# Fitting a nanobody loop to a CtsR regulator

A histidine sits on a helix of our target, a CtsR family transcriptional regulator from Eubacteriales, offering both a flat ring and hydrogen-bonding nitrogens. Nearby lie hydrophobic side chains and several glutamates.

Target sequence: MRSSDIITAFIMEMLESEGGELELKRNELAQHFNVVPSQINYVISSRFTPEMGYLIESKRGGGGYIRIRRVSRTPAAGIMHIINNIGDSLNSFDSQALLKSMEDNGYITDKTRNLMLAAASDTAYSSIPPSLRDKLRASVVKNMLLSLVVK

Starting nanobody: QVQLQESGGGLVQAGGSLRLSCAASGSTSSIKAMGWYRQAPGKEREFVAGIFTDGRTNYADSVKGRFTISRDNAKNTVYLQMNSLKPEDTAVYYCAVSRLSNLVRGGPREGFWDYWGQGTQVTVSS

Computed backbone of the complex, before any changes:
Amino acid sequence: MRSSDIITAFIMEMLESEGGELELKRNELAQHFNVVPSQINYVISSRFTPEMGYLIESKRGGGGYIRIRRVSRTPAAGIMHIINNIGDSLNSFDSQALLKSMEDNGYITDKTRNLMLAAASDTAYSSIPPSLRDKLRASVVKNMLLSLVVK
Amino acid sequence: QVQLQESGGGLVQAGGSLRLSCAASGSTSSIKAMGWYRQAPGKEREFVAGIFTDGRTNYADSVKGRFTISRDNAKNTVYLQMNSLKPEDTAVYYCAVSRLSNLVRGGPREGFWDYWGQGTQVTVSS
Repeated sequence: MRSSDIITAFIMEMLESEGGELELKRNELAQHFNVVPSQINYVISSRFTPEMGYLIESKRGGGGYIRIRRVSRTPAAGIMHIINNIGDSLNSFDSQALLKSMEDNGYITDKTRNLMLAAASDTAYSSIPPSLRDKLRASVVKNMLLSLVVK
Repeated sequence: QVQLQESGGGLVQAGGSLRLSCAASGSTSSIKAMGWYRQAPGKEREFVAGIFTDGRTNYADSVKGRFTISRDNAKNTVYLQMNSLKPEDTAVYYCAVSRLSNLVRGGPREGFWDYWGQGTQVTVSS
């Protein structure tokens, strides 16, 4: 799993548990993930944008801090959260459960869910060695969901 | 690198008390939080108590009023005083530490913790 995805998922989980506002010390977070502080800044600037419903305040120099506040829950923010938690592998059963949950929560219609299920099915991957299908399914599902966020 | 050594577990009758200890060694100057989790057979590991550098403590609802977490910063040791023990407290208890100083209102997620102990068994008989 890429460190950017792990860092993103952690921050989102902390934001949810803190009621939508979080202050993190850049150096502590970098030590926690064993990365350089500039990687933390990269993740924040690329994954927690105003379009995704976040307000960021950061102070450079010294120890540095990053304050993140969720200013609204948008469909885009919810979809990005789901994308970032898929990881590098997704089996057929988990993809069906995920897309059903997205339909039940109003992120996608049943028509869209059915199209995505067809594209993520083992039938669609019948010419792909079984050992590679879960990795491909994760990539395909993430990209389909990313297209709903459109940037 | 931080090493954690738990002690104080054992067998106790319901209504009794135990005191767990967890001593941290190694690169301890970066430790900002210490806490306890437990895992009963067939169940997921759950947060029990945490103590942070600002002195704030958090407890799971199931243990509030019965368990007390405390810390000796000079010894890098965290304690869990467990009173009024019940059979449902039977579990392996794990010590954990974190290098993050940010505060959380509920029990921190497991990804918050950098290092984990081996666990110590607590068994409460009726």

All structures and binding outcomes here are computed estimates, never measured. Numbering is sequential along each chain, with no antibody scheme.

That histidine is target H32. The nanobody approaches mainly through its CDR3 loop, where every swap lies unless noted, while its CDR1 residue K32 forms a salt bridge with target E28. Each design is built from the running best and compared with it.

## Design 1: L100M, R105L, R109K

Problem: How do L100M, R105L and R109K affect the starting nanobody?

Solution: They are predicted to impair binding. Binder L100 nestles among target F10, E28, L29 and H32, R105 hydrogen-bonds with target E18, and R109 grazes target E13. The variant cannot be placed reliably, so its contacts are unknown, but leucine at 105 lacks arginine's polar tip, a plausible cost beside a glutamate.

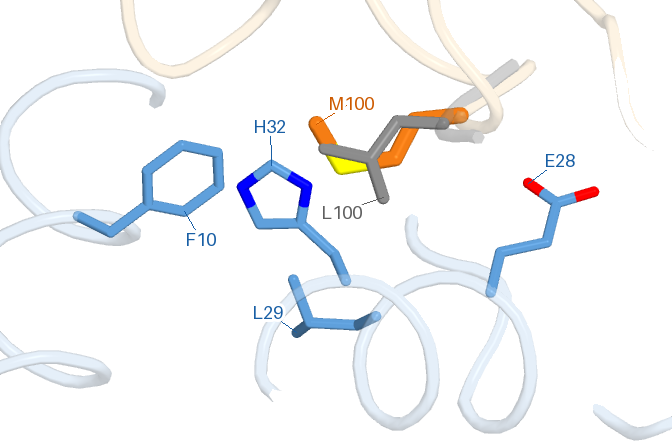
L100M near target F10, E28, L29 and H32, with the old side chain gray, the new orange and target residues blue. Dashes in these pictures mark polar contacts in a single prediction; the discussion ignores those that don't recur across predictions.

## Design 2: N102L, V104A, R109L

Problem: What follows from N102L, V104A and R109L?

Solution: This design is expected to be a weaker binder, with an uncertain pose. Binder N102 rests against target L24, and V104 against target E18. Leucine might seem a natural partner for L24, but the swaps also remove an amide and a positive charge near an acidic helix.

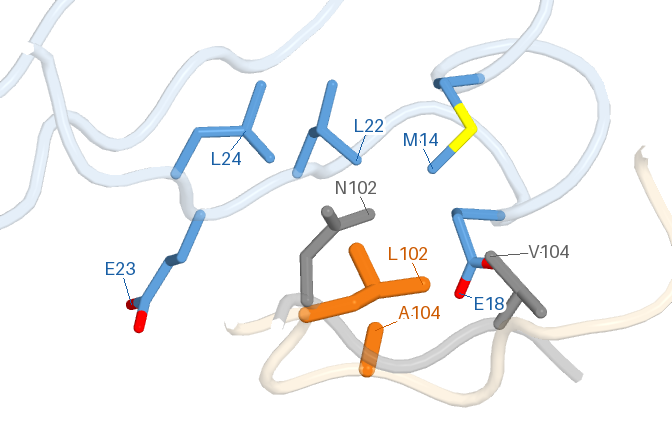
N102L and V104A with target M14, E18, L22, E23 and L24.

## Design 3: G111Y, D114A

Problem: What happens with G111Y and D114A?

Solution: The pair is predicted to be damaging, and no dependable pose emerges. Both original residues hydrogen-bond to target H32, G111 through its backbone. Alanine cannot reproduce aspartate's side-chain bond, and tyrosine may crowd the loop.

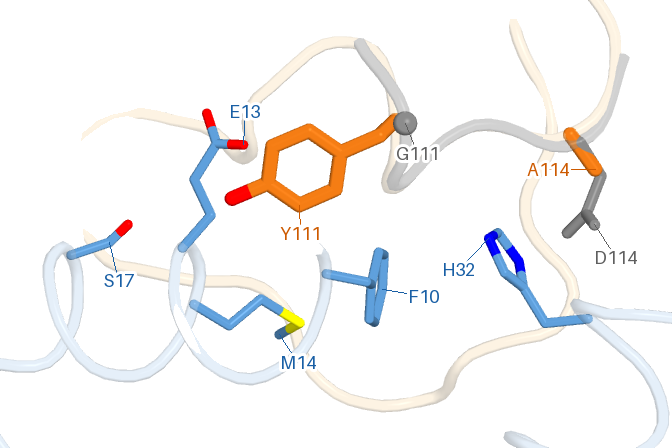
G111Y and D114A with target F10, E13, M14, S17 and H32.

## Design 4: S101V, W113S, D114Q

Problem: How does the nanobody respond to S101V, W113S and D114Q?

Solution: It is predicted to bind more weakly, in an unresolved position. Binder S101 hydrogen-bonds to target E28 through both backbone and side chain, and valine has no hydroxyl to offer. The other swaps alter the surroundings of target H32, which W113 brushes and D114 bonds to.

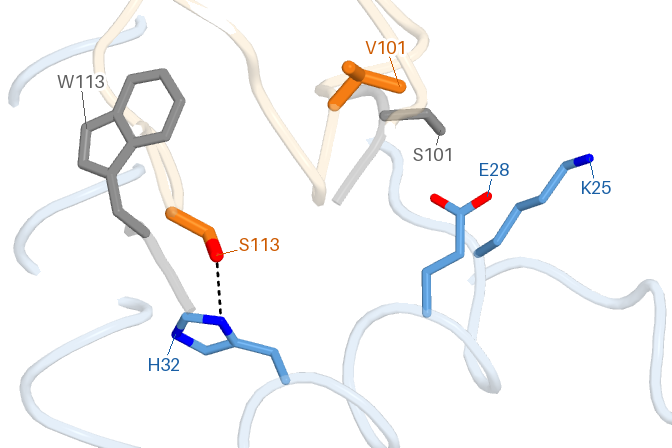
S101V and W113S with target K25, E28 and H32.

## Design 5: V104G, G111P

Problem: What do V104G and G111P do together?

Solution: They are predicted to impair binding, leaving the pose in doubt. Glycine removes the side chain that meets target E18. Proline restricts the backbone and lacks an amide hydrogen, which could disturb the bond from binder 111 to target H32.

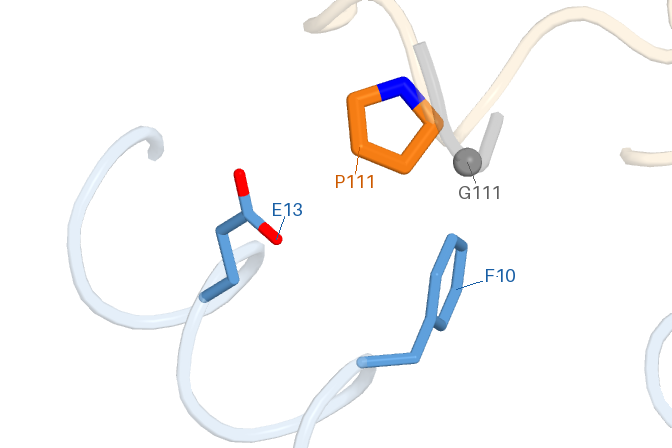
G111P with target F10 and E13.

## Design 6: S30L, L100Y, S101H

Problem: How does S30L in CDR1 combine with L100Y and S101H?

Solution: The result is expected to be a weaker binder, without a trustworthy placement. Binder S30 only skims target Q31, whereas L100 and S101 fit closely around target E28. Two rings may be too bulky there.

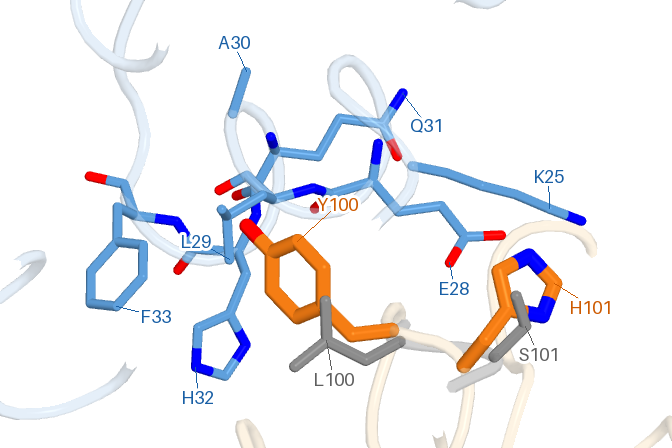
L100Y and S101H, laid onto the earlier pose, with target E28, L29, Q31 and H32.

## Design 7: N102V, G111P, W113Y

Problem: What comes of N102V, G111P and W113Y?

Solution: The combination is predicted to be damaging, and its pose is unreliable. Valine replaces the amide beside target L24, while binder 111 and 113 neighbor target H32. Proline is again a suspect, though it is not tested alone.

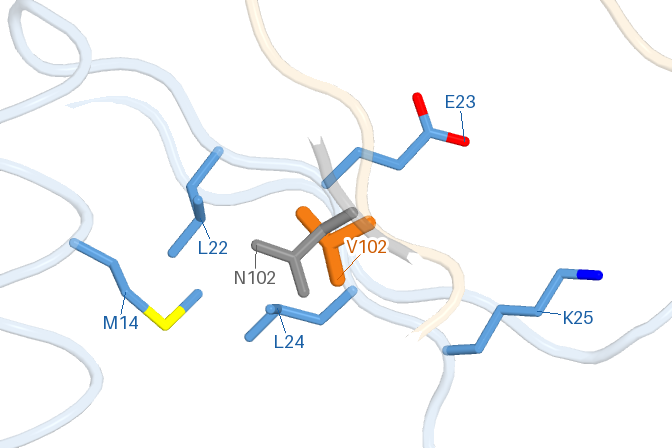
N102V with target M14, L22, E23, L24 and K25.

## Design 8: R99K, V104L

Problem: What is the effect of R99K and V104L?

Solution: This nanobody is predicted to bind more weakly, with no settled pose. Binder R99 lies along target Q31 and hydrogen-bonds to its backbone. Lysine keeps the charge but may miss that geometry, and leucine adds bulk beside target E18.

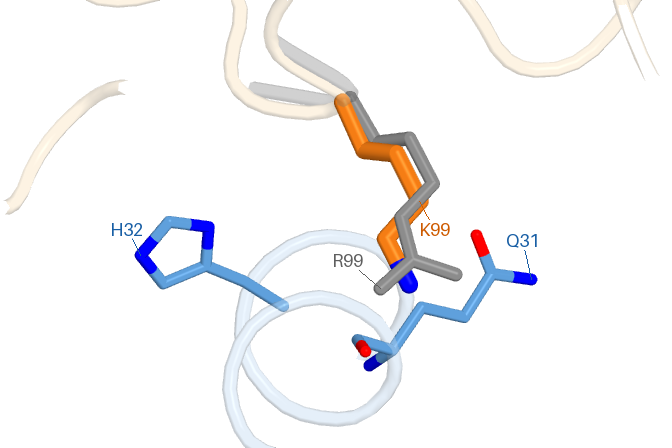
R99K, laid onto the earlier pose, with target Q31 and H32.

## Design 9: R99S, F112S

Problem: Where do R99S and F112S lead?

Solution: These swaps are predicted to impair binding, and the placement is doubtful. Serine is probably too short to reach target Q31 as R99 does. Binder F112 only lightly meets target F10, M14 and H32, but its ring may support the loop.

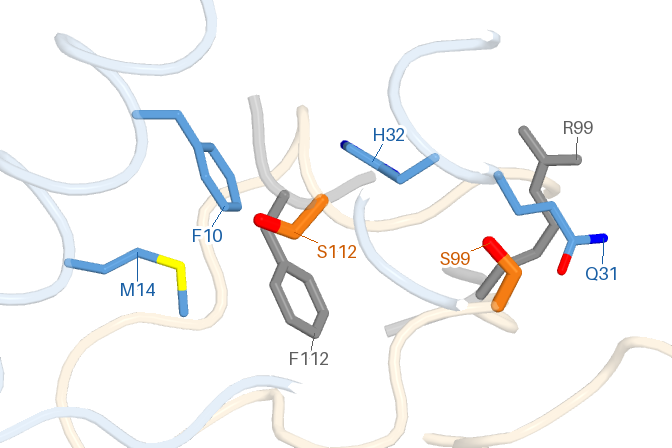
R99S and F112S with target F10, M14, Q31 and H32.

## Design 10: V104K, D114Q

Problem: How do V104K and D114Q fare?

Solution: The design is expected to be a weaker binder, with an unclear pose. Lysine near target E18 looks complementary, yet glutamine changes the length and charge of the residue bonding to target H32. Either swap could be responsible.

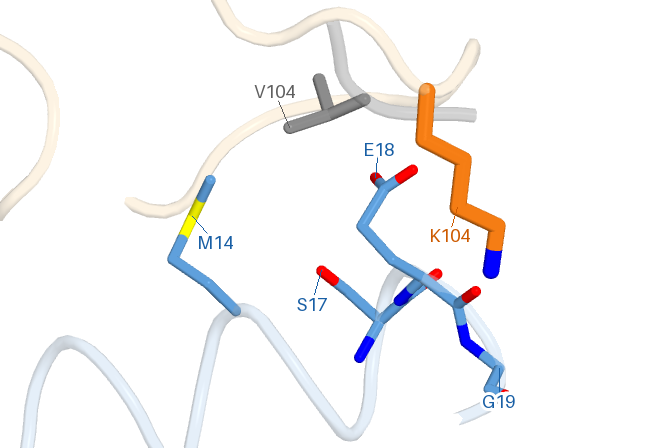
V104K, laid onto the earlier pose, with target M14, S17, E18 and G19.

## Design 11: V104P, E110R, G111D

Problem: What results from V104P, E110R and G111D?

Solution: They are predicted to improve binding, and all carry forward into the running best. Where valine met target E18, P104 lies against target F10, E13 and M14, a largely hydrophobic surface that may suit its ring. Binder D111 retains the backbone bond to target H32, and position 110 makes no lasting contact before or after.

Binder N102 now reaches target M14, while R105 gains bonds to target S17 and loses its own backbone's bond to target E18. No single swap can take the credit.

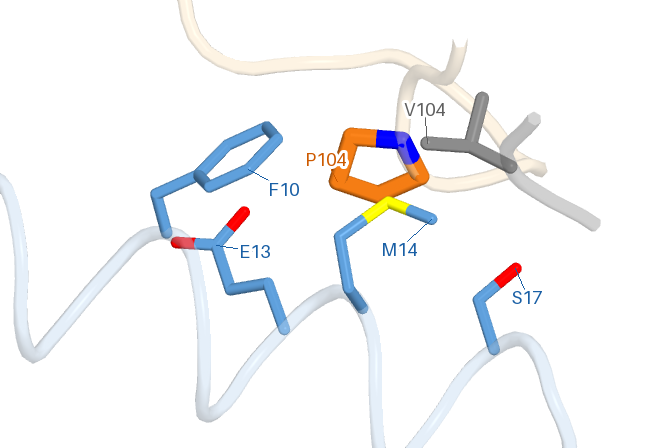
V104P with target F10, E13, M14 and S17, the old binder laid onto the new pose.

## Design 12: T53S, P108R, D111G

Problem: What happens with T53S in CDR2, plus P108R and D111G?

Solution: This set is predicted to be advantageous and becomes the running best. Binder 53 and 108 make no persistent target contact in either form, and G111 keeps the bond to target H32, so these local contacts do not explain the gain.

The pose moves, however, and binder L103 settles against target M14, E18 and L22. That burial may outweigh what is lost: the salt bridge from binder K32 to target E28, and the contacts of N102 with target M14 and P104 with target F10.

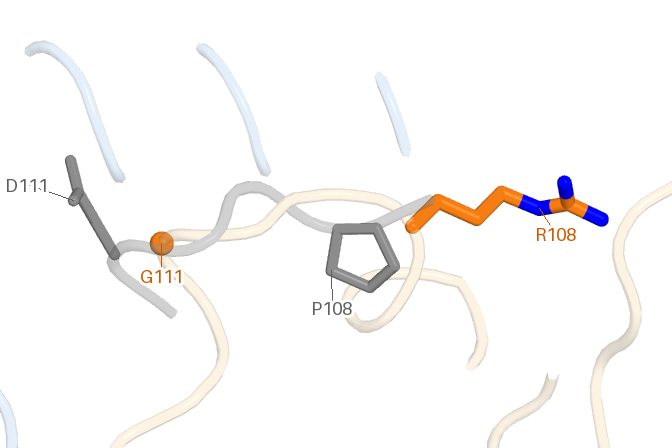
D111G and P108R, the old binder laid onto the new pose, with no target residue close enough to draw.

## Design 13: L103E, G111P

Problem: How do L103E and G111P affect the running best?

Solution: The variant is predicted to bind far more weakly and has no credible pose. Binder L103 sits among target M14, E18, L22 and L24, where glutamate would likely bury a charge beside another acid. Proline may again disrupt the bond to target H32.

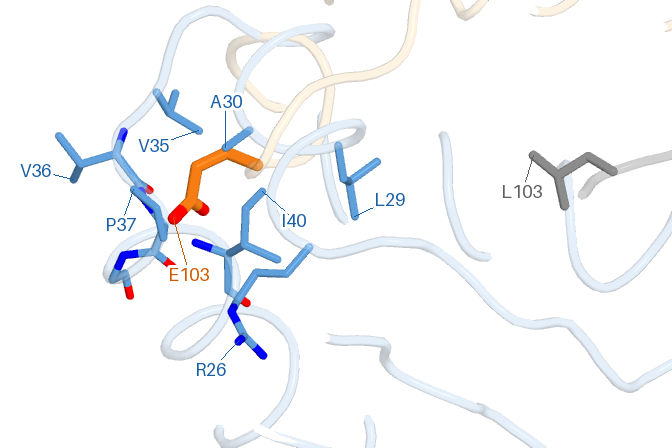
L103E, laid onto the earlier pose, with target residues including R26, L29, V35 and I40.

## Design 14: L100T, P104H, G111A

Problem: What do L100T, P104H and G111A bring?

Solution: They are predicted to be severely damaging, with the placement uncertain. Threonine is shorter and more polar than the leucine lodged by target F10 and L29. Histidine gives up proline's rigidity beside target E18, and alanine adds a methyl where the backbone meets target H32.

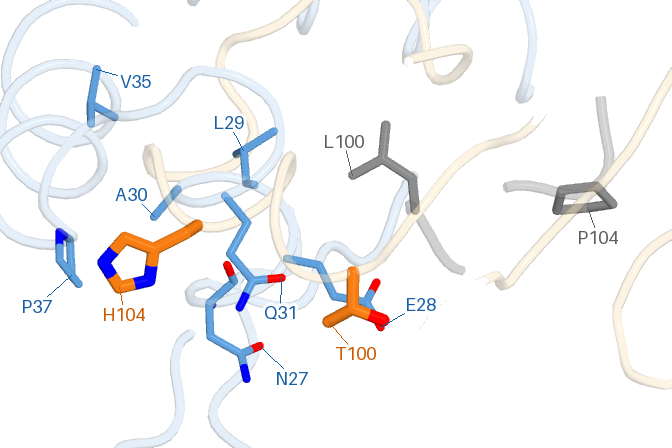
L100T and P104H, laid onto the earlier pose, with target residues including E28, L29 and Q31.

## Design 15: S101V, R105N, F112I

Problem: What is the outcome of S101V, R105N and F112I?

Solution: Expect a much weaker binder, whose pose cannot be trusted. Valine removes the hydroxyl bonding to target E28, and asparagine probably lacks R105's reach to the backbone of target S17 and E18. Isoleucine also replaces the ring grazing target F10, M14 and H32.

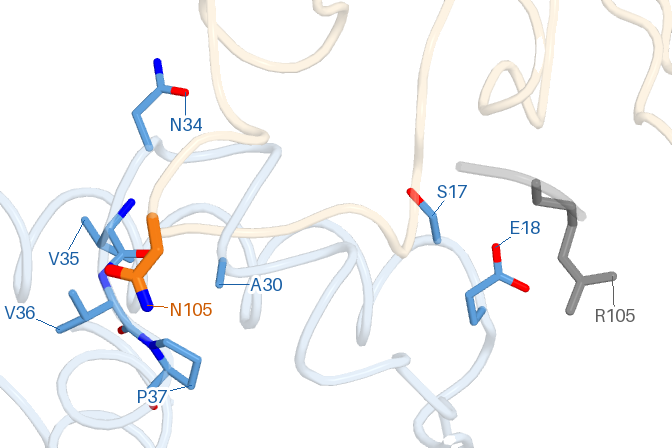
R105N, laid onto the earlier pose, with target residues including S17, E18 and N34.

## Design 16: G107L, G111D

Problem: How does the running best respond to G107L and G111D?

Solution: The pair is predicted to improve binding greatly, and both swaps are kept. Binder 107 has no stable target contact as glycine or leucine. D111 preserves the backbone bond to target H32 and now leans on target F10, as does L103. Meanwhile, binder R109 loses a salt bridge with target E16.

D111 also lies near the like-charged target E13, though R109 pairs with that glutamate and may soften the repulsion. Because designs both adding and removing D111 advance, its value may depend on the surrounding loop.

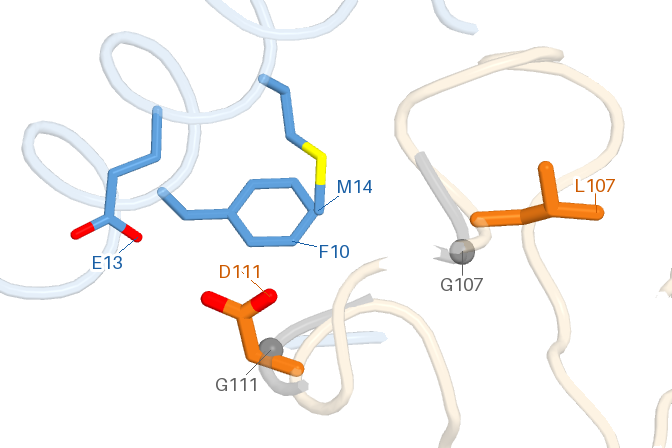
G111D and G107L with target F10, E13 and M14.

## What this target favors

Design 16 is the best overall, with a confidently modelled interface, and is predicted to bind far more tightly than the start. It carries T53S, V104P, G107L, P108R, E110R and G111D.

Final nanobody: QVQLQESGGGLVQAGGSLRLSCAASGSTSSIKAMGWYRQAPGKEREFVAGIFSDGRTNYADSVKGRFTISRDNAKNTVYLQMNSLKPEDTAVYYCAVSRLSNLPRGLRRRDFWDYWGQGTQVTVSS

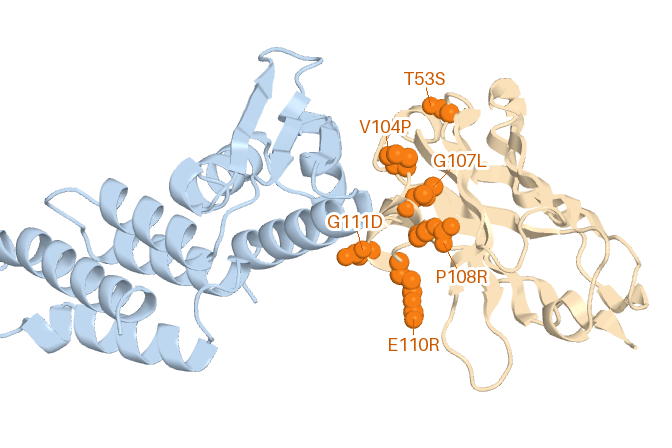
The whole final complex, target pale blue and binder pale orange, with side chains that differ from the start as orange spheres.

The predictions favor a CDR3 with leucines at 100 and 103, covering the hydrophobic surface of target F10, M14, L22, L24 and L29. Around them, the favored binder side chains are R99 for target Q31, the small hydroxyl of S101 for target E28, N102 for the backbone of target E23, P104 and R105 by target E18, and R109 for target E13. Target H32 is held by binder D114 and the backbone of glycine or aspartate at 111.

Since swaps always come in groups, the cautions are inferences. The predictions discourage charge at binder 103, proline at 111, replacing L100, and removing the hydrogen-bonding side chains at 99, 101, 105 and 114.